# Design review: a nanobody against bacterial phosphoribosylpyrophosphate synthetase

Target sequence: MGKYTSLSEAINDLTKKGYTYNFNMKEEFIECAEQNCQLQPDEFNIDEKHRFQEMSDVDNESVLYAISSKDGKIKGLLVNAYGIYADYASFKLVQKLNRPER

Starting nanobody (VHH): QVQLVQSGGGLVQAGGSLRLSCAASVRLSSIIVMGWYRQAPGKQRELVADILDDGVTNYADSGKGRFTISRDNAKNTVYLQMNRLKPEDTAVYYCHAMIAGSRDPNAWGQGTQVTVSS

Predicted structure:
């Protein structure tokens, strides 16, 4: 979890590892404009999850997800700056993203 | 909502040069990474180059050594200088930006056609 010292470092490394798609979080799925794709919670895996604390604000974390589709065709990044419980996301999507890392 | 306005592009002979521009509606300091993707007909969109907020740049192998990404913070603009262009560089080029702390962190430009004739 402390592999990267900054969000920019993590984005750079993960992009080099092939996570070149860019996801937005919607109510019940994540989507990427690059391929007009939508992935339901059961259609993707979270390959890596990294937390970043910008400056000294402990309540304002950024979380970076490296995500792959289960069919293996799409690898991309999702950035969430103010927690995964965005007021517009469904319970199922939030539960997927909040899974403990073990 | 962040707006990305692209300019540049067009038709050029092989061996020629083009400079693409992408102006952002927010200060570049608010953008974690900004860059260019391209999509040729029948192909998947691919990353061409990006520049991060700390100044680190990355280039896809297809343009390495020929393309240079840079930014001008005073103009809120990122540039892609493309030299020694080849017909296989023909594609629609899209500007992309990722804004941390946004509900919709990814913004895209409208697309700019680049056509390289042999």
């Amino acid at each position: 979890m402390g592999k990267y010292t900054s969000l920019s470092e993590a984005i750079n490394d993960l992009t080099k590892k092939g996570y070149t798609y860019n996801f937005n979080m919607k109510e019940e799925f994540i989507e990427c404009a690059e391929q007009n794709c939508q992935l339901q919670p059961d259609e993707f895996n979270i390959d890596e999850k990294h937390r970043f604390q910008e400056m000294s604000d402990v309540d304002n974390e950024s979380v970076l997800y490296a995500i792959s589709s289960k069919d293996g065709k799409i690898k991309g990044l999702l950035v969430n700056a103010y927690g995964i419980y965005a007021d517009y996301a469904s319970f199922k999507l939030v539960q997927k993203l909040n899974r403990p890392e073990r | 909502q962040v707006q990305l306005v692209q300019s540049g592009g067009g038709l050029v002979q092989a061996g020629g040069s083009l400079r693409l521009s992408c102006a952002a509606s927010v200060r570049l300091s608010s953008i974690i990474v900004m860059g260019w993707y391209r999509q040729a007909p029948g192909k998947q969109r691919e990353l061409v180059a990006d520049i991060l907020d700390d100044g680190v740049t990355n280039y896809a192998d297809s343009g390495k050594g020929r393309f240079t990404i840079s930014r001008d913070n005073a103009k809120n603009t990122v540039y892609l200088q493309m030299n020694r262009l080849k017909p296989e560089d023909t594609a629609v080029y899209y500007c992309h930006a990722m804004i941390a702390g946004s509900r919709d962190p990814n913004a895209w430009g409208q697309g700019t056609q680049v056509t390289v004739s042999s």

All structures and binding outcomes here were computed, and none was measured in an experiment. Residues are numbered sequentially along each chain, not by an antibody scheme, and every mutation is in the binder.

## The site

The site spanned a target helix running through L7, S8, I11, N12 and T15, loop residues T20 to K26 and A33 to Q35, strand residues V79 and A81, and helical I84 and Y88.

In the starting model, binder I32 (CDR1) and L52 (CDR2) lay against the first helix, where binder D53 and N58 hydrogen-bonded to target S8 and N12. Framework Y37, R45 and W108 met the target's loops. In CDR3, H96 and N106 met target N22, M98 touched target V79, R103 rested against target Y88, and D104 formed a salt bridge with target K26.

## Candidate 1: I32S and G101K

The binder bearing I32S and G101K was predicted to outperform the starting design. In CDR1, isoleucine had packed against target L7 and I11, whereas the smaller serine only brushed L7 and S8. In CDR3, glycine had grazed target A81, and lysine now reached target E54 to form a salt bridge. That charge pair plausibly outweighed the lost packing, though neither mutation was tested alone. This candidate became the current lead.

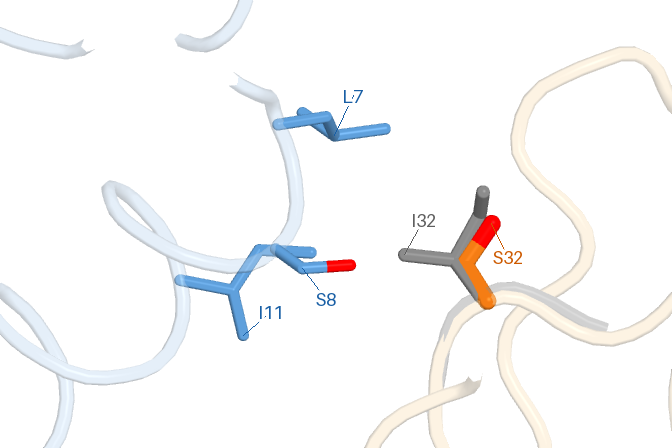
I32S beside target L7, S8 and I11, with the old side chain in gray, the new one in orange and target residues in blue. Throughout, dashed lines are the polar contacts of just the one model drawn; the description keeps to bonds found in a majority of the models.

## Candidate 2: N58L and N106E

Introduced together, N58L and N106E severely compromised predicted affinity, and both were dropped. The model could no longer place the binder reliably. N58 in CDR2 had only skimmed target N12 and K16, but N106 in CDR3 had nestled against target N22 and hydrogen-bonded to N24 and the backbone of F23. Glutamate is longer and cannot donate side-chain hydrogen bonds, making N106E the likelier cause.

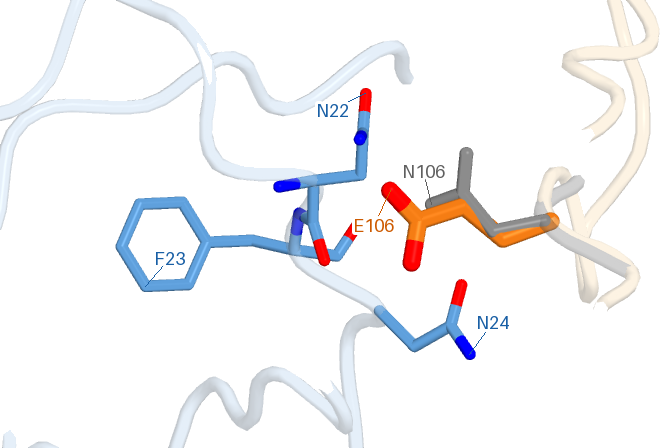
N106E, laid onto the earlier design's pose, with target N22, F23 and N24.

## Candidate 3: N58E and N106I

For the N58E and N106I variant, predicted affinity fell far below the current lead's, again without a dependable pose. Isoleucine has no polar group to replace N106's hydrogen bonds to target F23 and N24. Both a charged and a hydrophobic substitute had now fared poorly, suggesting a need for the amide, although binder N58 had changed each time too.

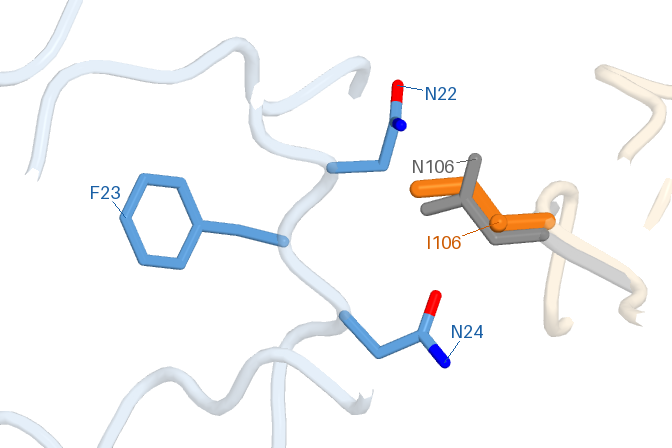
N106I, superposed on the earlier design's pose, with target N22, F23 and N24.

## Candidate 4: K101G and S102L

The binder bearing K101G and S102L was predicted to underperform the current lead by a wide margin, and its position on the target became uncertain. Glycine removed the lysine that paired with target E54, while leucine replaced a serine lightly touching target I84 and Y85. Losing the lysine may have mattered, but the starting design had docked with glycine there, so that explanation was incomplete.

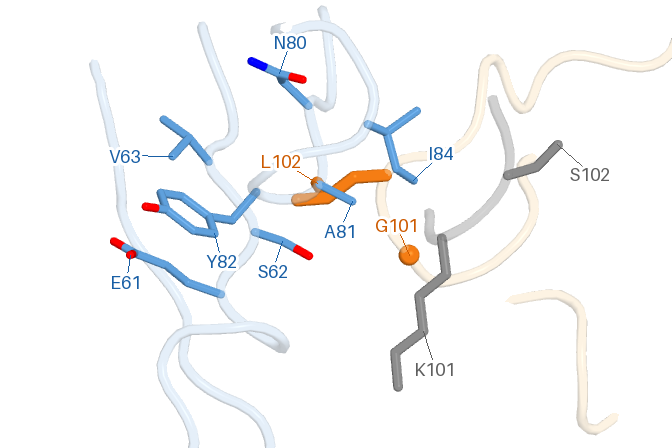
K101G and S102L, laid onto the earlier design's pose, near target E61, S62, V63, N80, A81, Y82 and I84.

## Candidate 5: S32R and R103Y

Introducing S32R and R103Y sharply reduced computed affinity and left no trustworthy pose. Binder S32 had sat at the edge of target L7 and S8, and binder R103 had lain against target I84 and Y88. A long, charged arginine may have suited the largely hydrophobic helix face poorly, or a rigid ring may have fitted badly at 103. The two effects could not be separated.

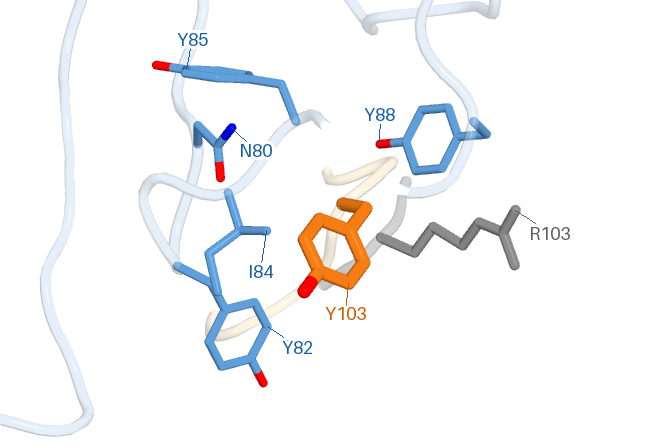
R103Y with target N80, Y82, I84, Y85 and Y88.

## Candidate 6: D50N and T57V

For the D50N and T57V variant, predicted affinity rose greatly, and it became the current lead. The contacts of these CDR2 residues did not explain the gain: position 50 grazed target T15 before and after, and position 57 made no lasting contact either way.

Elsewhere, binder Y37 gained packing against target E34, binder R45 formed a backbone-to-backbone hydrogen bond with that same residue, and binder L52 reached target I11. Removing a charge at the interface, or adding a strand-favoring valine, may have helped the binder settle.

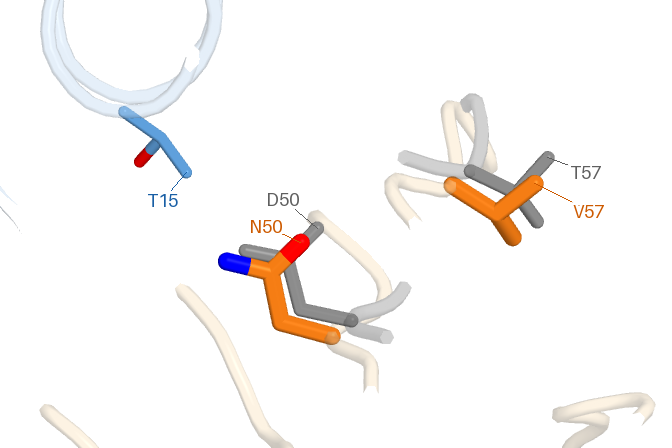
D50N and T57V, with target T15.

## Candidate 7: V33R and K101I

The binder bearing V33R and K101I was predicted to underperform the current lead. Arginine in CDR1 kept valine's packing against target I11 and added hydrogen bonds to target T15 and N22. Isoleucine at 101 touched target E54 but gave up lysine's salt bridge to it and hydrogen bond to target N60. Binder N106 also lost its backbone hydrogen bond to target N24. The new bonds apparently did not repay these losses and any cost of accommodating arginine.

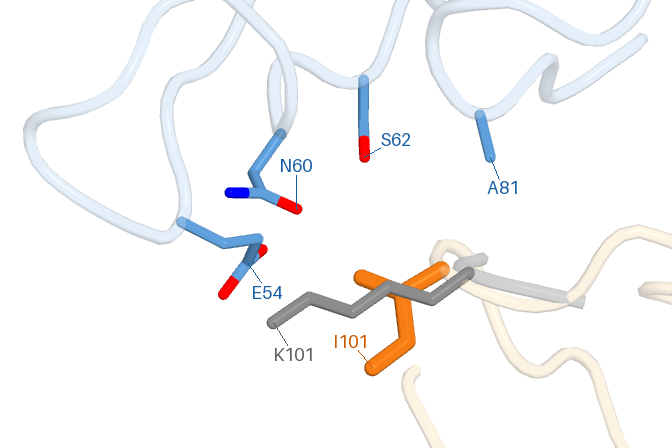
K101I with target E54, N60, S62 and A81.

## Candidate 8: R103D and D104V

Together, R103D and D104V badly compromised predicted affinity. Position 103 traded packing against target Y85 and Y88 for contact with I84. Valine at 104 abolished the salt bridge to target K26 and found no other partner. The contacts of binder Y37 with target E34 and binder L52 with target I11 also vanished, suggesting that the disturbance spread well beyond CDR3.

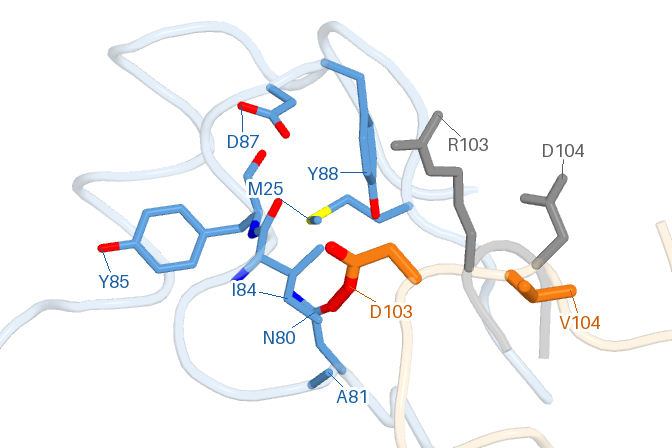
R103D and D104V among target M25, N80, A81, I84, Y85, D87 and Y88.

## Candidate 9: D54N and R103D

For the D54N and R103D variant, predicted affinity stayed about level, and the current lead was kept. Position 54 in CDR2 skimmed target S8 with either side chain. Aspartate at 103 made no stable target contact, and binder N106 lost its backbone hydrogen bond to target N24. Since R103D was tolerated here, D104V and its broken salt bridge became the likelier cause of candidate 8's drop.

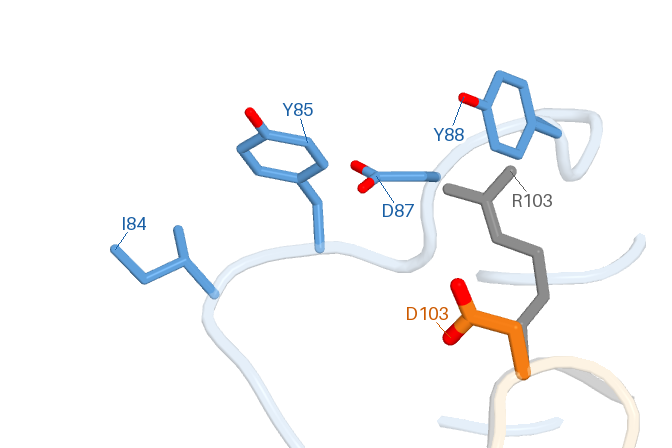
R103D with target I84, Y85, D87 and Y88.

## Candidate 10: V56I and R103E

The binder bearing V56I and R103E was predicted to perform like the current lead and was not adopted. The extra carbon at 56 in CDR2 left a marginal contact with target N12 unchanged. Glutamate at 103 leaned on target I84 in place of Y85 and Y88. A second tolerated charge reversal suggested that this patch did not require a positive partner.

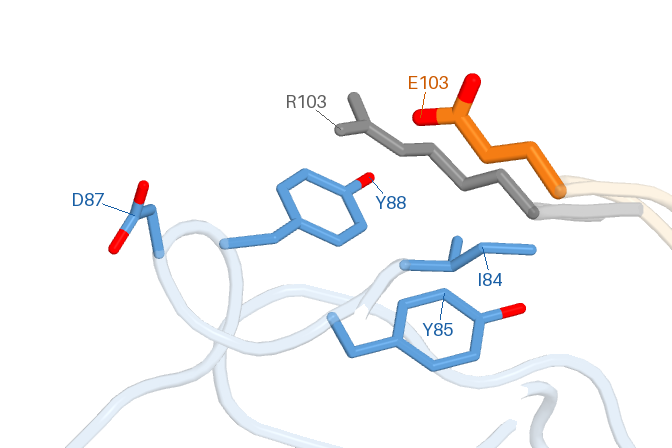
R103E with target I84, Y85, D87 and Y88.

## Candidate 11: D54N and M98R

Combining D54N with M98R greatly weakened modelled affinity. Position 54 still just brushed target S8. Methionine in CDR3 had lain between target I11 and V79, while arginine kept V79, lost I11 and hydrogen-bonded to target N22. Binder R45 lost its backbone bond to target E34, and binder P105 left target V79. With D54N tolerated in candidate 9, the probable cause was a charge placed in a hydrophobic spot.

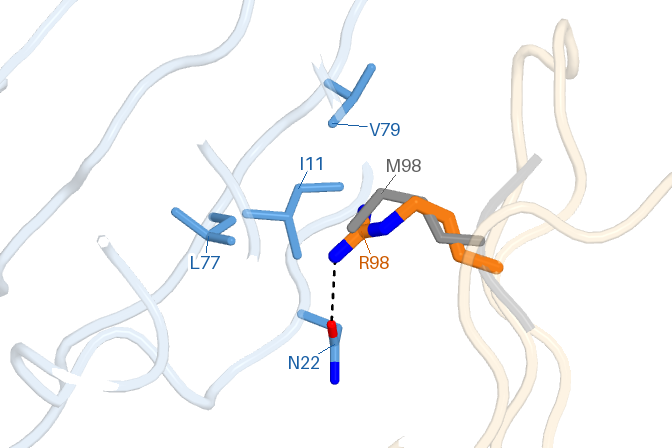
M98R with target I11, N22, L77 and V79.

## Candidate 12: S32I and K101R

For the S32I and K101R variant, predicted affinity was roughly unchanged, so the current lead stayed. Isoleucine restored packing against target L7 and I11. Arginine kept lysine's packing and hydrogen bond with target N60 but not the salt bridge to target E54, and binder P105 lost contact with target V79. A gain in CDR1 may have offset a loss in CDR3.

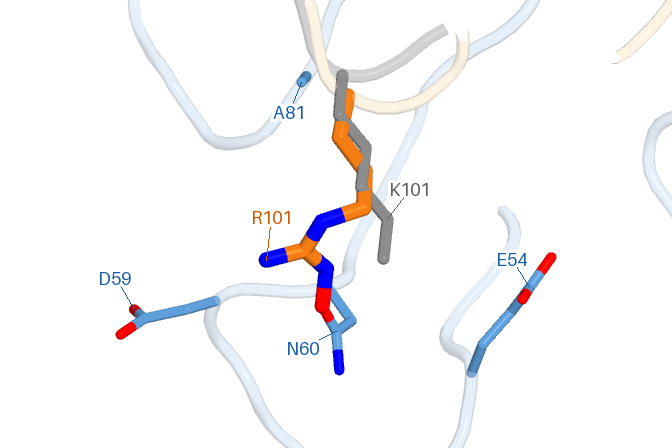
K101R with target E54, D59, N60 and A81.

## Candidate 13: V33I and N106S

The binder bearing V33I and N106S was predicted to underperform the current lead. Position 33 packed against target I11 as before. Serine at 106 kept the contact with target N22 and its own backbone bond to N24, but lost asparagine's side-chain bonds to F23 and N24, probably because it was too short.

Binder M98 and D104 gained contacts with target N22 and N24, respectively. However, binder Y37 lost its bond to the target T20 backbone, and both Y37 and R45 lost contacts with target E34.

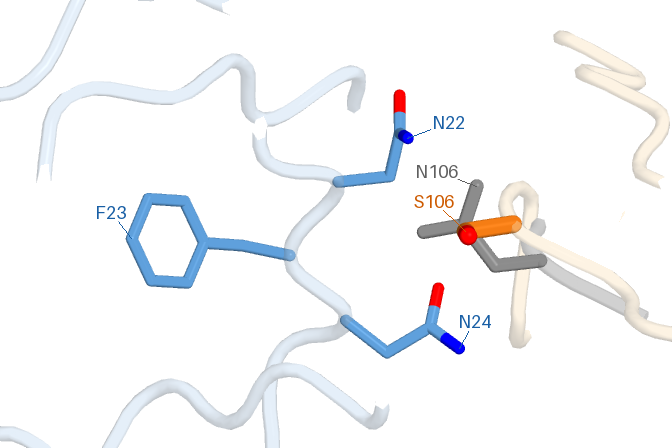
N106S with target N22, F23 and N24.

## Candidate 14: P105R and N106S

Introduced together, P105R and N106S severely compromised predicted affinity, and no convincing pose emerged. Proline had rested against target V79 and likely stiffened CDR3 beside N106's hydrogen bonds. The drop exceeded that of candidate 13, which also carried N106S, suggesting an added cost from putting a flexible, charged residue at 105.

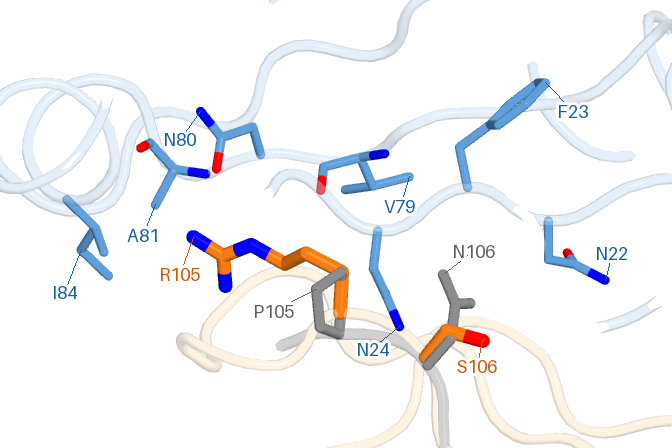
P105R and N106S, laid onto the earlier design's pose, with target N22, F23, N24, V79, N80, A81 and I84.

## Candidate 15: S32I and S102L

For the S32I and S102L variant, predicted affinity rose, and it became the current lead. Isoleucine turned serine's glancing contacts with target L7, S8 and I11 into firm packing. Leucine just reached target I84, where serine had lacked a steady partner, while binder M98 lost contact with target I11. Better hydrophobic coverage was a plausible reason, though neither mutation was isolated. The result also showed that S102L could be tolerated, unlike in its pairing with K101G.

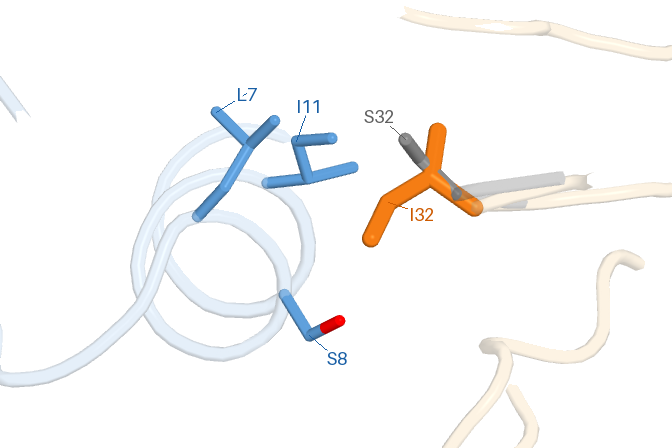
S32I with target L7, S8 and I11.

## Candidate 16: K101L and R103N

The binder bearing K101L and R103N was predicted to underperform the current lead. In that lead, K101 only grazed target A81 and I84, so leucine, which packed against target E54 and N60, broke no salt bridge. Asparagine at 103 reduced packing against target I84 and Y88 to a light touch.

Binder M98 regained target I11, but P105 lost target V79, and N106 lost both its packing against target N22 and its backbone bond to N24. A shift in CDR3 may have loosened these contacts.

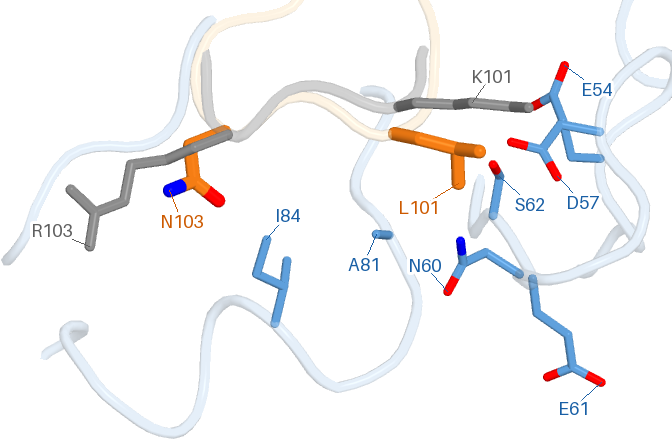
K101L and R103N with target E54, D57, N60, E61, S62, A81 and I84.

## The resulting design

Candidate 15 was the best overall, with a confidently modelled interface and far better predicted binding than the start. It carried D50N, T57V, G101K and S102L, with position 32 back to isoleucine.

Final sequence: QVQLVQSGGGLVQAGGSLRLSCAASVRLSSIIVMGWYRQAPGKQRELVANILDDGVVNYADSGKGRFTISRDNAKNTVYLQMNRLKPEDTAVYYCHAMIAKLRDPNAWGQGTQVTVSS

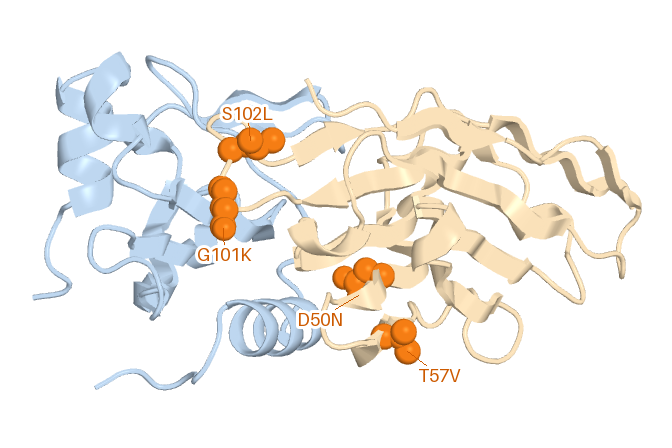
The whole final complex, with the target in pale blue, the binder in pale orange and side chains that differ from the start as orange spheres.

## What this target wants from a binder

Because mutations came in pairs, each preference was an inference. The predictions most consistently favored a polar CDR3 anchor: asparagine at binder 106 to bond with target F23 and N24, and aspartate at 104 to pair with target K26. They also favored nonpolar side chains around it, with M98 and P105 against target V79 and I32 and L52 against the helix bearing target I11.

Binder Y37, R45 and W108 held the target's loops throughout the best model, and binder D53 and N58 bonded to target S8 and N12. The largest predicted gain came from N50 with V57, which had almost no direct contact. Lysine was the favored residue at 101, although its salt bridge to target E54 was absent from the final model. Positions 54 and 56 accepted conservative changes, and 103 accepted acidic ones.

The predictions disfavored replacing D104 or N106, putting glycine or an aliphatic residue back in place of K101, and introducing arginine at 32, 33, 98 or 105, where it faced hydrophobic target surface even when it found new hydrogen bonds.